# Nanobody variants against a CopG domain-containing protein

The target was a ribbon-helix-helix CopG domain-containing protein from Lachnospiraceae.

Target sequence: MKATSFRINRTLKEMEEEIIKRNDVTKASIHRKAIRNFYEDSDHKIMDKFLIKEKKSPNYVERKEKESVYLSEEMEKMLQEIAGENNCNISTVFFYALTIYVTREYSHL

Starting nanobody, numbered sequentially rather than by an antibody scheme: QVQLVESGGGLVQAGGSLRLSCAASGFTFSIYIMAWYRQAPGKEREWVAAINSGGGHAKYADSVKGRFTISRDNAKNTVYLQMNSLKPEDTAVYYCYVLSPGEYWGQGTQVTVSA

Folding the sequences together gives this model.
Amino acid sequence: MKATSFRINRTLKEMEEEIIKRNDVTKASIHRKAIRNFYEDSDHKIMDKFLIKEKKSPNYVERKEKESVYLSEEMEKMLQEIAGENNCNISTVFFYALTIYVTREYSHL
Amino acid sequence: QVQLVESGGGLVQAGGSLRLSCAASGFTFSIYIMAWYRQAPGKEREWVAAINSGGGHAKYADSVKGRFTISRDNAKNTVYLQMNSLKPEDTAVYYCYVLSPGEYWGQGTQVTVSA
Repeated sequence: MKATSFRINRTLKEMEEEIIKRNDVTKASIHRKAIRNFYEDSDHKIMDKFLIKEKKSPNYVERKEKESVYLSEEMEKMLQEIAGENNCNISTVFFYALTIYVTREYSHL
Repeated sequence: QVQLVESGGGLVQAGGSLRLSCAASGFTFSIYIMAWYRQAPGKEREWVAAINSGGGHAKYADSVKGRFTISRDNAKNTVYLQMNSLKPEDTAVYYCYVLSPGEYWGQGTQVTVSA
């Protein structure tokens, strides 16, 4: 396990917190499921807006919130593989994977 | 598909009030968090307020807390931002926002607060 942090969207963080409270789950379990679900998806393509790094761009997806993450070796390898496929860093992969998982889970509350 | 259309912006004197509306379509509005962001010229877009799917829980940026109120009407697929005690530093383009899981922004509405 490796302790790190990634930047995520404020709205995403609010959704995640509500899921934790209402479903009585841990943030760590959400992270593991988000990464594994995206890794096992047949399509690893990250939406173009999430790849934009220029903060002043009107298409930049805002990510100012720190998200503490404990990465297993397996989780890190999954993120690294997808990052290579998209020519991006693992923080972008994590942010996108978490976005897909959390918005889906939130829609079922 | 997903459309967010803001209205209600304009020119107002400091100390005044405006109410912004955002009409949403093309997705199931009632199951997502809705948010307002703003962008002043030359600055990064900043989060202003968010409201949960049911409308019972709202959060605000410190700079607007106590002056702005976010609300929603799930029957009308509309989110609102009531802005009171407006200051020149509130001058910005205001954007309606949803994450569903794609990110969607409205076109924005200009709010200008004169001294």

All structures and effects on binding described here were computed, not measured.

## 1. Positions 32 and 52

The first variant combined Y to T at position 32 with N to I at position 52, and predicted affinity fell. In the starting binder, Y32 of CDR1 lay against target S107, and N52 of CDR2 against target E18. The variant could not be placed reliably on the target, and neither edit could be blamed alone. The starting design remained the running best.

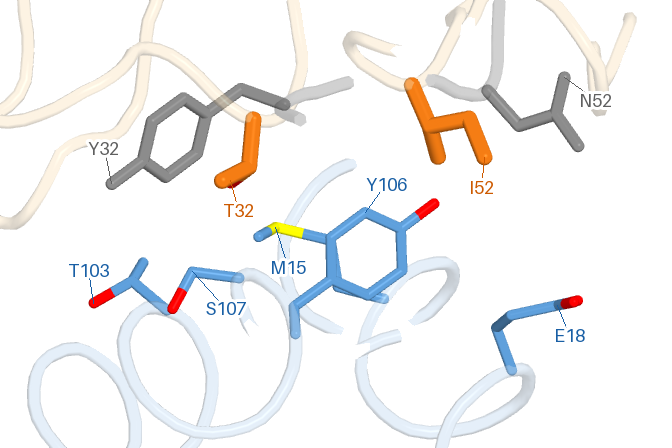
Y to T at position 32 and N to I at position 52, with old side chains gray, new ones orange and target residues, including E18 and S107, blue. Throughout, dashed lines are the polar contacts of just the one model drawn; a bond that most other predictions lack is treated as absent in the text.

## 2. Positions 53 and 103

With S to Y at position 53 and E to M at position 103, the binder came out behind in the prediction. Its S53 had made a backbone hydrogen bond to target Y106, while its E103 in CDR3 rested on target V61. Added bulk or lost charge may have mattered, but no dependable model emerged. Both edits were dropped.

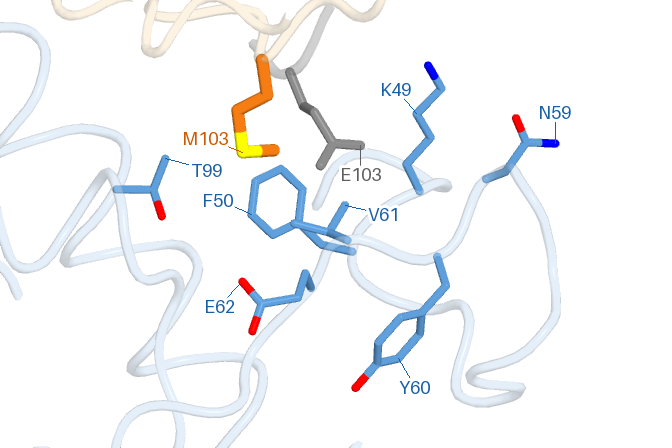
E to M at position 103, overlaid on the earlier pose near target V61 and E62.

## 3. Position 99

Changing L to F at position 99 in CDR3 raised predicted affinity greatly. The leucine had touched target L12, T99 and T103. The phenylalanine gave up T103, kept the other two and reached N9, T11 and F95, suggesting that a broad ring filled this partly hydrophobic site better.

Elsewhere, binder E103 gained a hydrogen bond to target N9, although binder Y37 lost its hydrogen bond to target E62 and binder K59 its salt bridge with target E14. This variant became the running best.

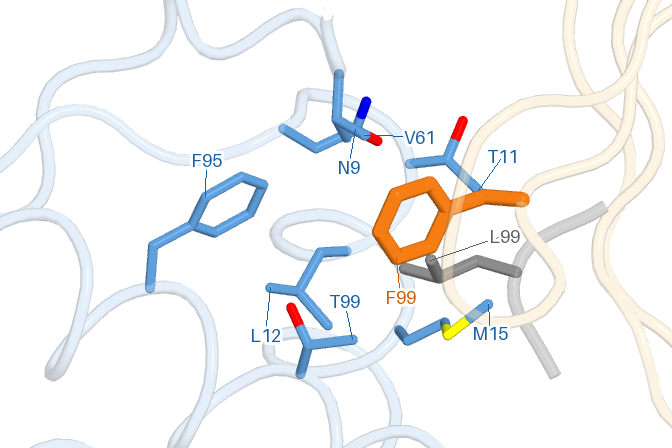
L to F at position 99 among target N9, T11, L12, F95 and T99.

## 4. Position 33

The edit I to V at position 33 was far inferior by the score and was discarded. Binder I33, in CDR1, had nestled among target T11, E14, M15 and Y106. Valine is one carbon shorter and perhaps could not span this patch, though its placement was too uncertain to tell.

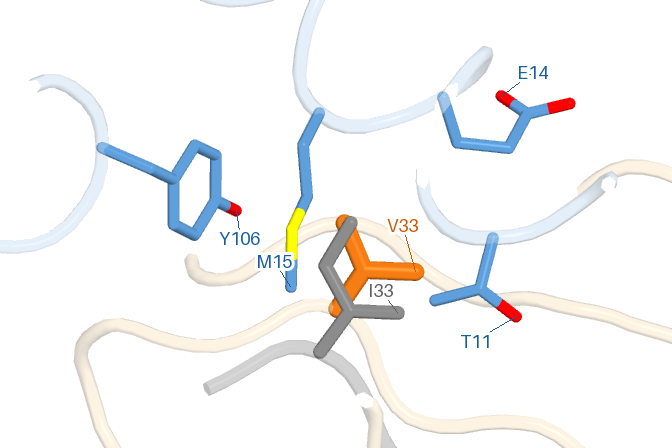
I to V at position 33 beside target T11, E14, M15 and Y106.

## 5. Position 102

After G to T at position 102, predicted affinity fell steeply. This CDR3 glycine had only grazed target K49, F50 and V61, and the variant yielded no trustworthy complex. A branched side chain may have crowded the site or restricted the loop's backbone, so glycine stayed.

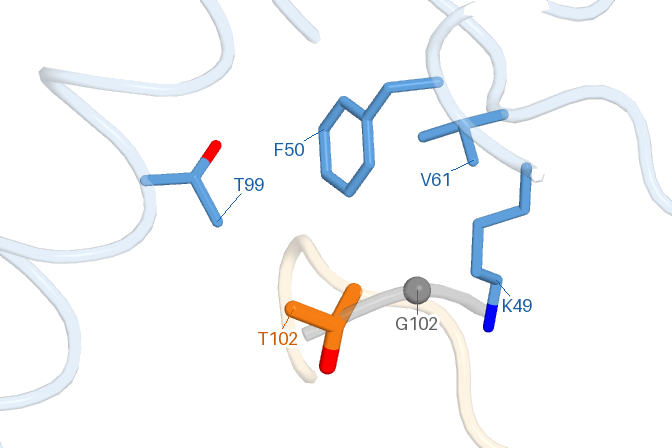
G to T at position 102 near target K49, F50 and V61.

## 6. Positions 53 and 102

A variant pairing S to I at position 53 with G to L at position 102 came out far behind in the prediction. In the running best, S53 bonded to target Y106 through both backbone and side chain, and isoleucine lacks the necessary hydroxyl. Leucine also added bulk near target K49, F50 and V61. The binding arrangement was unresolved, either edit could have been responsible, and neither was kept.

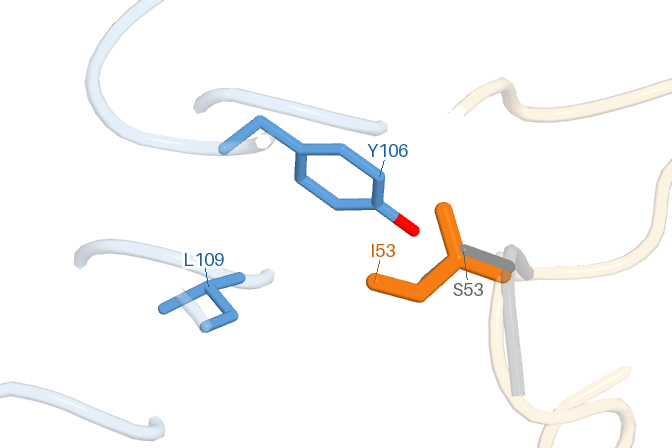
S to I at position 53, superimposed on the earlier pose beside target Y106 and L109.

## 7. Position 101

Replacing P with L at position 101 sharply lowered predicted affinity. The CDR3 proline had sat against target T99 and T103, whereas leucine gave no reliable pose. Proline's rigidity may have helped shape the loop in a way leucine could not make up for. The running best was unchanged.

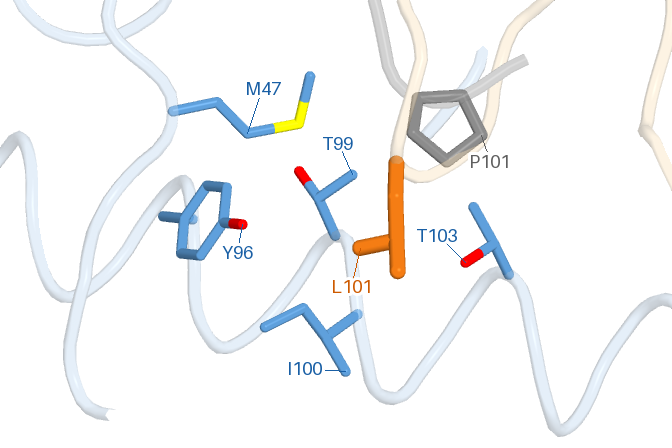
P to L at position 101 near target T99, I100 and T103.

## 8. Positions 52 and 97

Together, N to G at position 52 and Y to K at position 97 were much inferior by the score. Binder N52 had hydrogen-bonded to target E18, and binder Y97, in CDR3, to target N9. Removing both partners plausibly cost polar anchoring, but the model was uncertain and their effects could not be separated. Both edits were set aside.

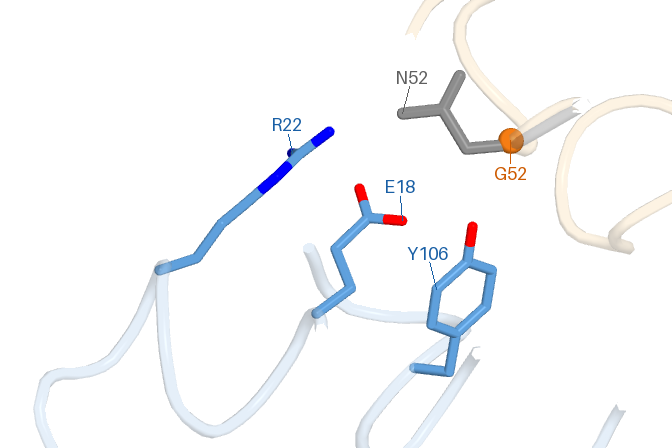
N to G at position 52, laid onto the earlier pose near target E18, R22 and Y106.

## 9. Positions 56 and 101

With G to S at position 56 and P to Y at position 101, predicted affinity rose. In CDR2, G56 had made no consistent contact, and serine just brushed target R22. Binder Y101 kept the proline's contact with target T103, exchanged T99 for I100 and formed a backbone hydrogen bond to target K49. The contacts changed more at position 101, but neither edit was tested alone. Both passed into the new running best.

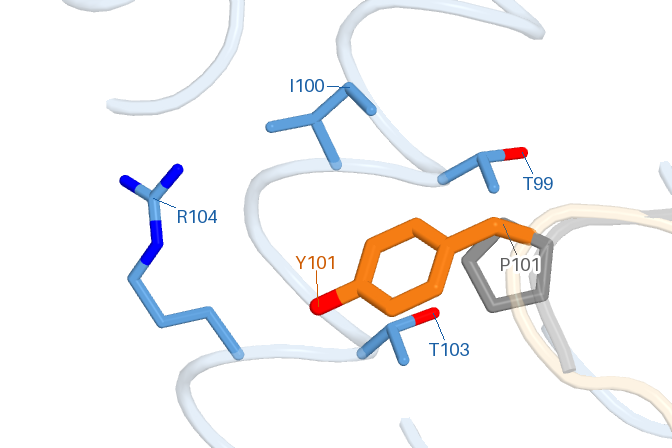
P to Y at position 101 beside target T99, I100, T103 and R104.

## 10. Position 101

The edit Y to L at position 101 left the binder far behind in the prediction. Tyrosine had covered target I100 and T103 while its backbone bonded to target K49; the leucine variant had no credible placement. Leucine had now fared poorly against both proline and tyrosine, suggesting that hydrophobicity alone was insufficient. Tyrosine was retained.

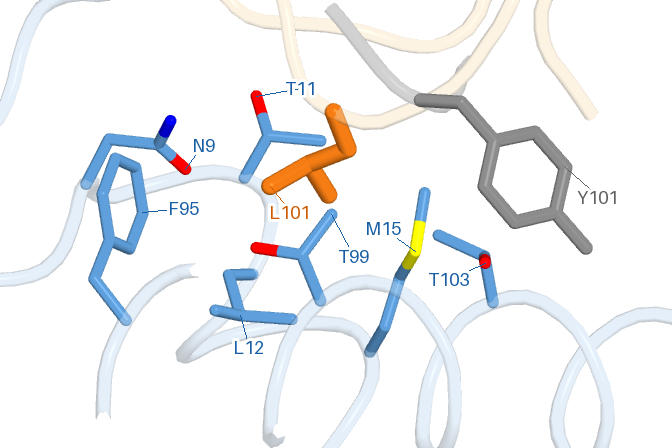
Y to L at position 101, shown with target residues including F95, T99 and T103.

## 11. Positions 32 and 99

Predicted affinity dropped markedly with Y to N at position 32 and F to L at position 99. Binder position 32 merely traded faint contacts with target M15 and T103 for one with Y106. Binder L99 held target T11, L12 and T99 but lost the phenylalanine's contacts with N9, V61 and F95.

Despite some new packing elsewhere, the hydrogen bonds from binder N52 to target E18 and from binder Y101 to target K49 also disappeared. The interface seemed to have loosened beyond the edited sites, and the pair was rejected.

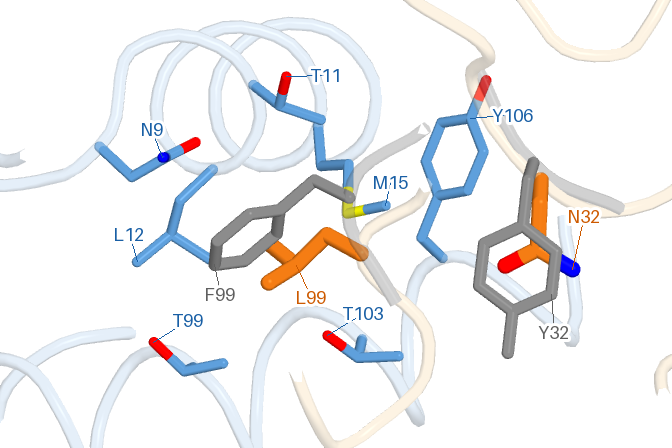
F to L at position 99 and Y to N at position 32, with target T11, L12, T99 and Y106.

## 12. Position 99

On its own, F to L at position 99 was far inferior by the score. No secure pose replaced the ring's packing against target N9, T11, L12, V61, F95 and T99. This reversal was therefore enough for a large predicted loss without any edit at position 32, and F99 stayed.

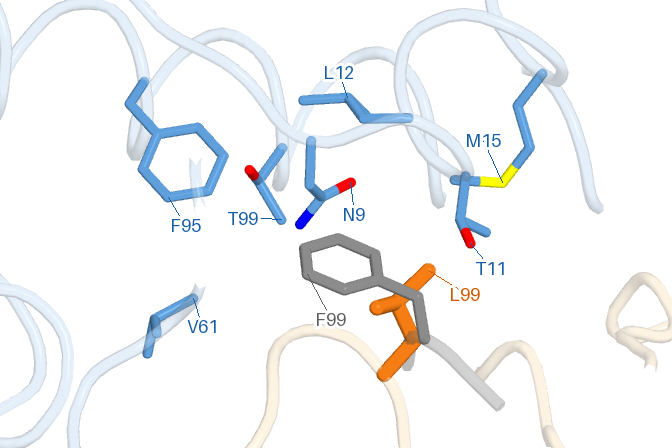
F to L at position 99 amid target N9, T11, L12, V61, F95 and T99.

## 13. Positions 50 and 99

Combining A to V at position 50 with F to L at position 99 again brought a large fall in predicted affinity. Binder A50, in CDR2, had scarcely reached target E14, and the new contacts could not be established. Valine evidently did not compensate for the missing ring, though its own effect remained unknown. Neither edit was adopted.

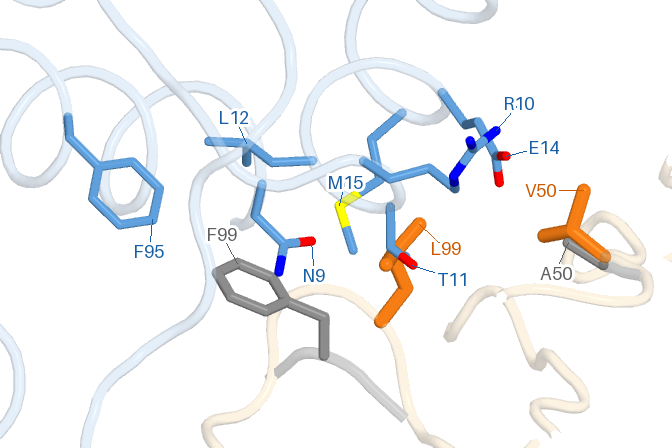
F to L at position 99 and A to V at position 50, overlaid on the earlier pose near target L12, E14 and F95.

## 14. Position 102

The variant carrying G to E at position 102 came out far behind in the prediction and was dropped. Glycine had lightly touched target K49 and F50. Glutamate might in principle have paired with that lysine, but no convincing complex formed in the model. As with threonine, limited room or a need for glycine's flexibility was a plausible cause.

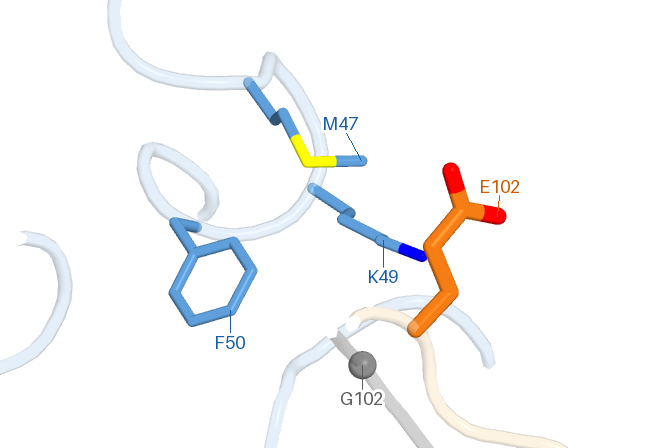
G to E at position 102, superimposed on the earlier pose near target M47, K49 and F50.

## 15. Position 33

Shortening I to A at position 33 caused predicted affinity to fall heavily. Alanine removed most of the side chain that had met target T11, E14, M15 and Y106, and the pose became uncertain. Together with the valine result, this suggested that the patch needed isoleucine's full reach, and I33 was kept.

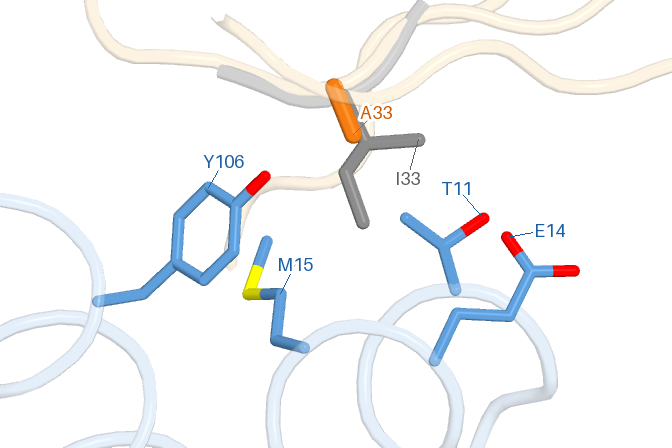
I to A at position 33 facing target T11, E14, M15 and Y106.

## 16. Position 101

By the score, Y to F at position 101 was greatly inferior, and it was not retained. Only a hydroxyl was removed, yet the complex could no longer be modelled with confidence. The earlier contacts did not explain this, since tyrosine had bonded to target K49 through its backbone, and phenylalanine could in principle still pack on target I100 and T103.

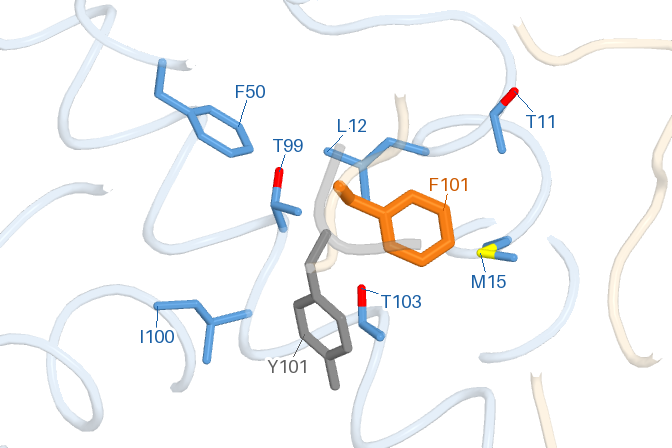
Y to F at position 101, shown with target residues including F50, I100 and T103.

## 17. Position 52

Exchanging N for Y at position 52 put the binder far behind in the prediction. Asparagine had both packed against and hydrogen-bonded to target E18. Tyrosine's position was unresolved, but its polar group lies much farther from the backbone and may have been unable to reproduce that fit. The running best stood.

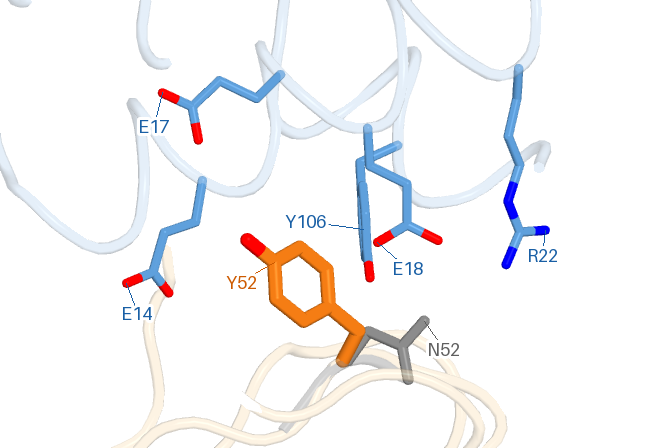
N to Y at position 52, laid onto the earlier pose near target E14, E17, E18 and R22.

## What the predictions favored

The best design overall was variant 9, carrying G to S at position 56, L to F at position 99 and P to Y at position 101. Its interface was modelled confidently, and its predicted affinity was far above that of the start.

Final sequence: QVQLVESGGGLVQAGGSLRLSCAASGFTFSIYIMAWYRQAPGKEREWVAAINSGGSHAKYADSVKGRFTISRDNAKNTVYLQMNSLKPEDTAVYYCYVFSYGEYWGQGTQVTVSA

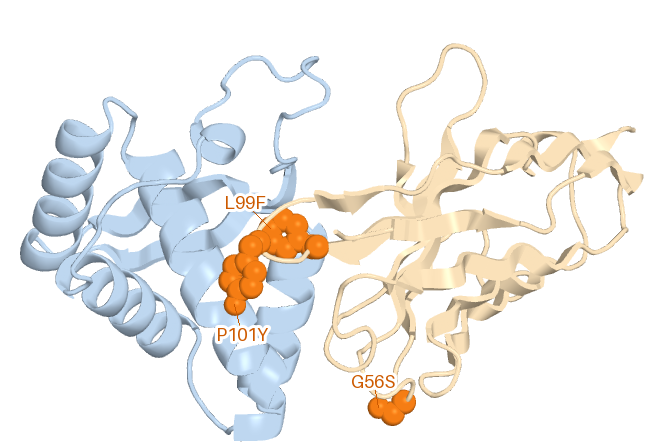
The whole final complex, with the target pale blue, the binder pale orange and side chains differing from the start as orange spheres.

The predictions favored aromatic packing from CDR3. The clearest preference was for F over L at binder position 99, against the target site around L12 and F95. At binder position 101, beside target I100 and T103, they favored Y over L or F. The neighboring G102 was best left without a side chain, and binder I33 best kept at full length against target M15 and Y106.

Around this core, the predictions favored compact polar residues in CDR2, with N52 bonding to target E18 and S53 to target Y106, although the evidence for S53 came only from paired edits. Binder Y97 and E103 bonded to target N9, and binder E44 and K59 formed salt bridges with target K64 and E17, respectively, but none of these was tested singly. The edits to avoid, as predicted, were shrinking binder position 33, removing the ring at 99 or the hydroxyl at 101, and adding bulk at 52 or 102.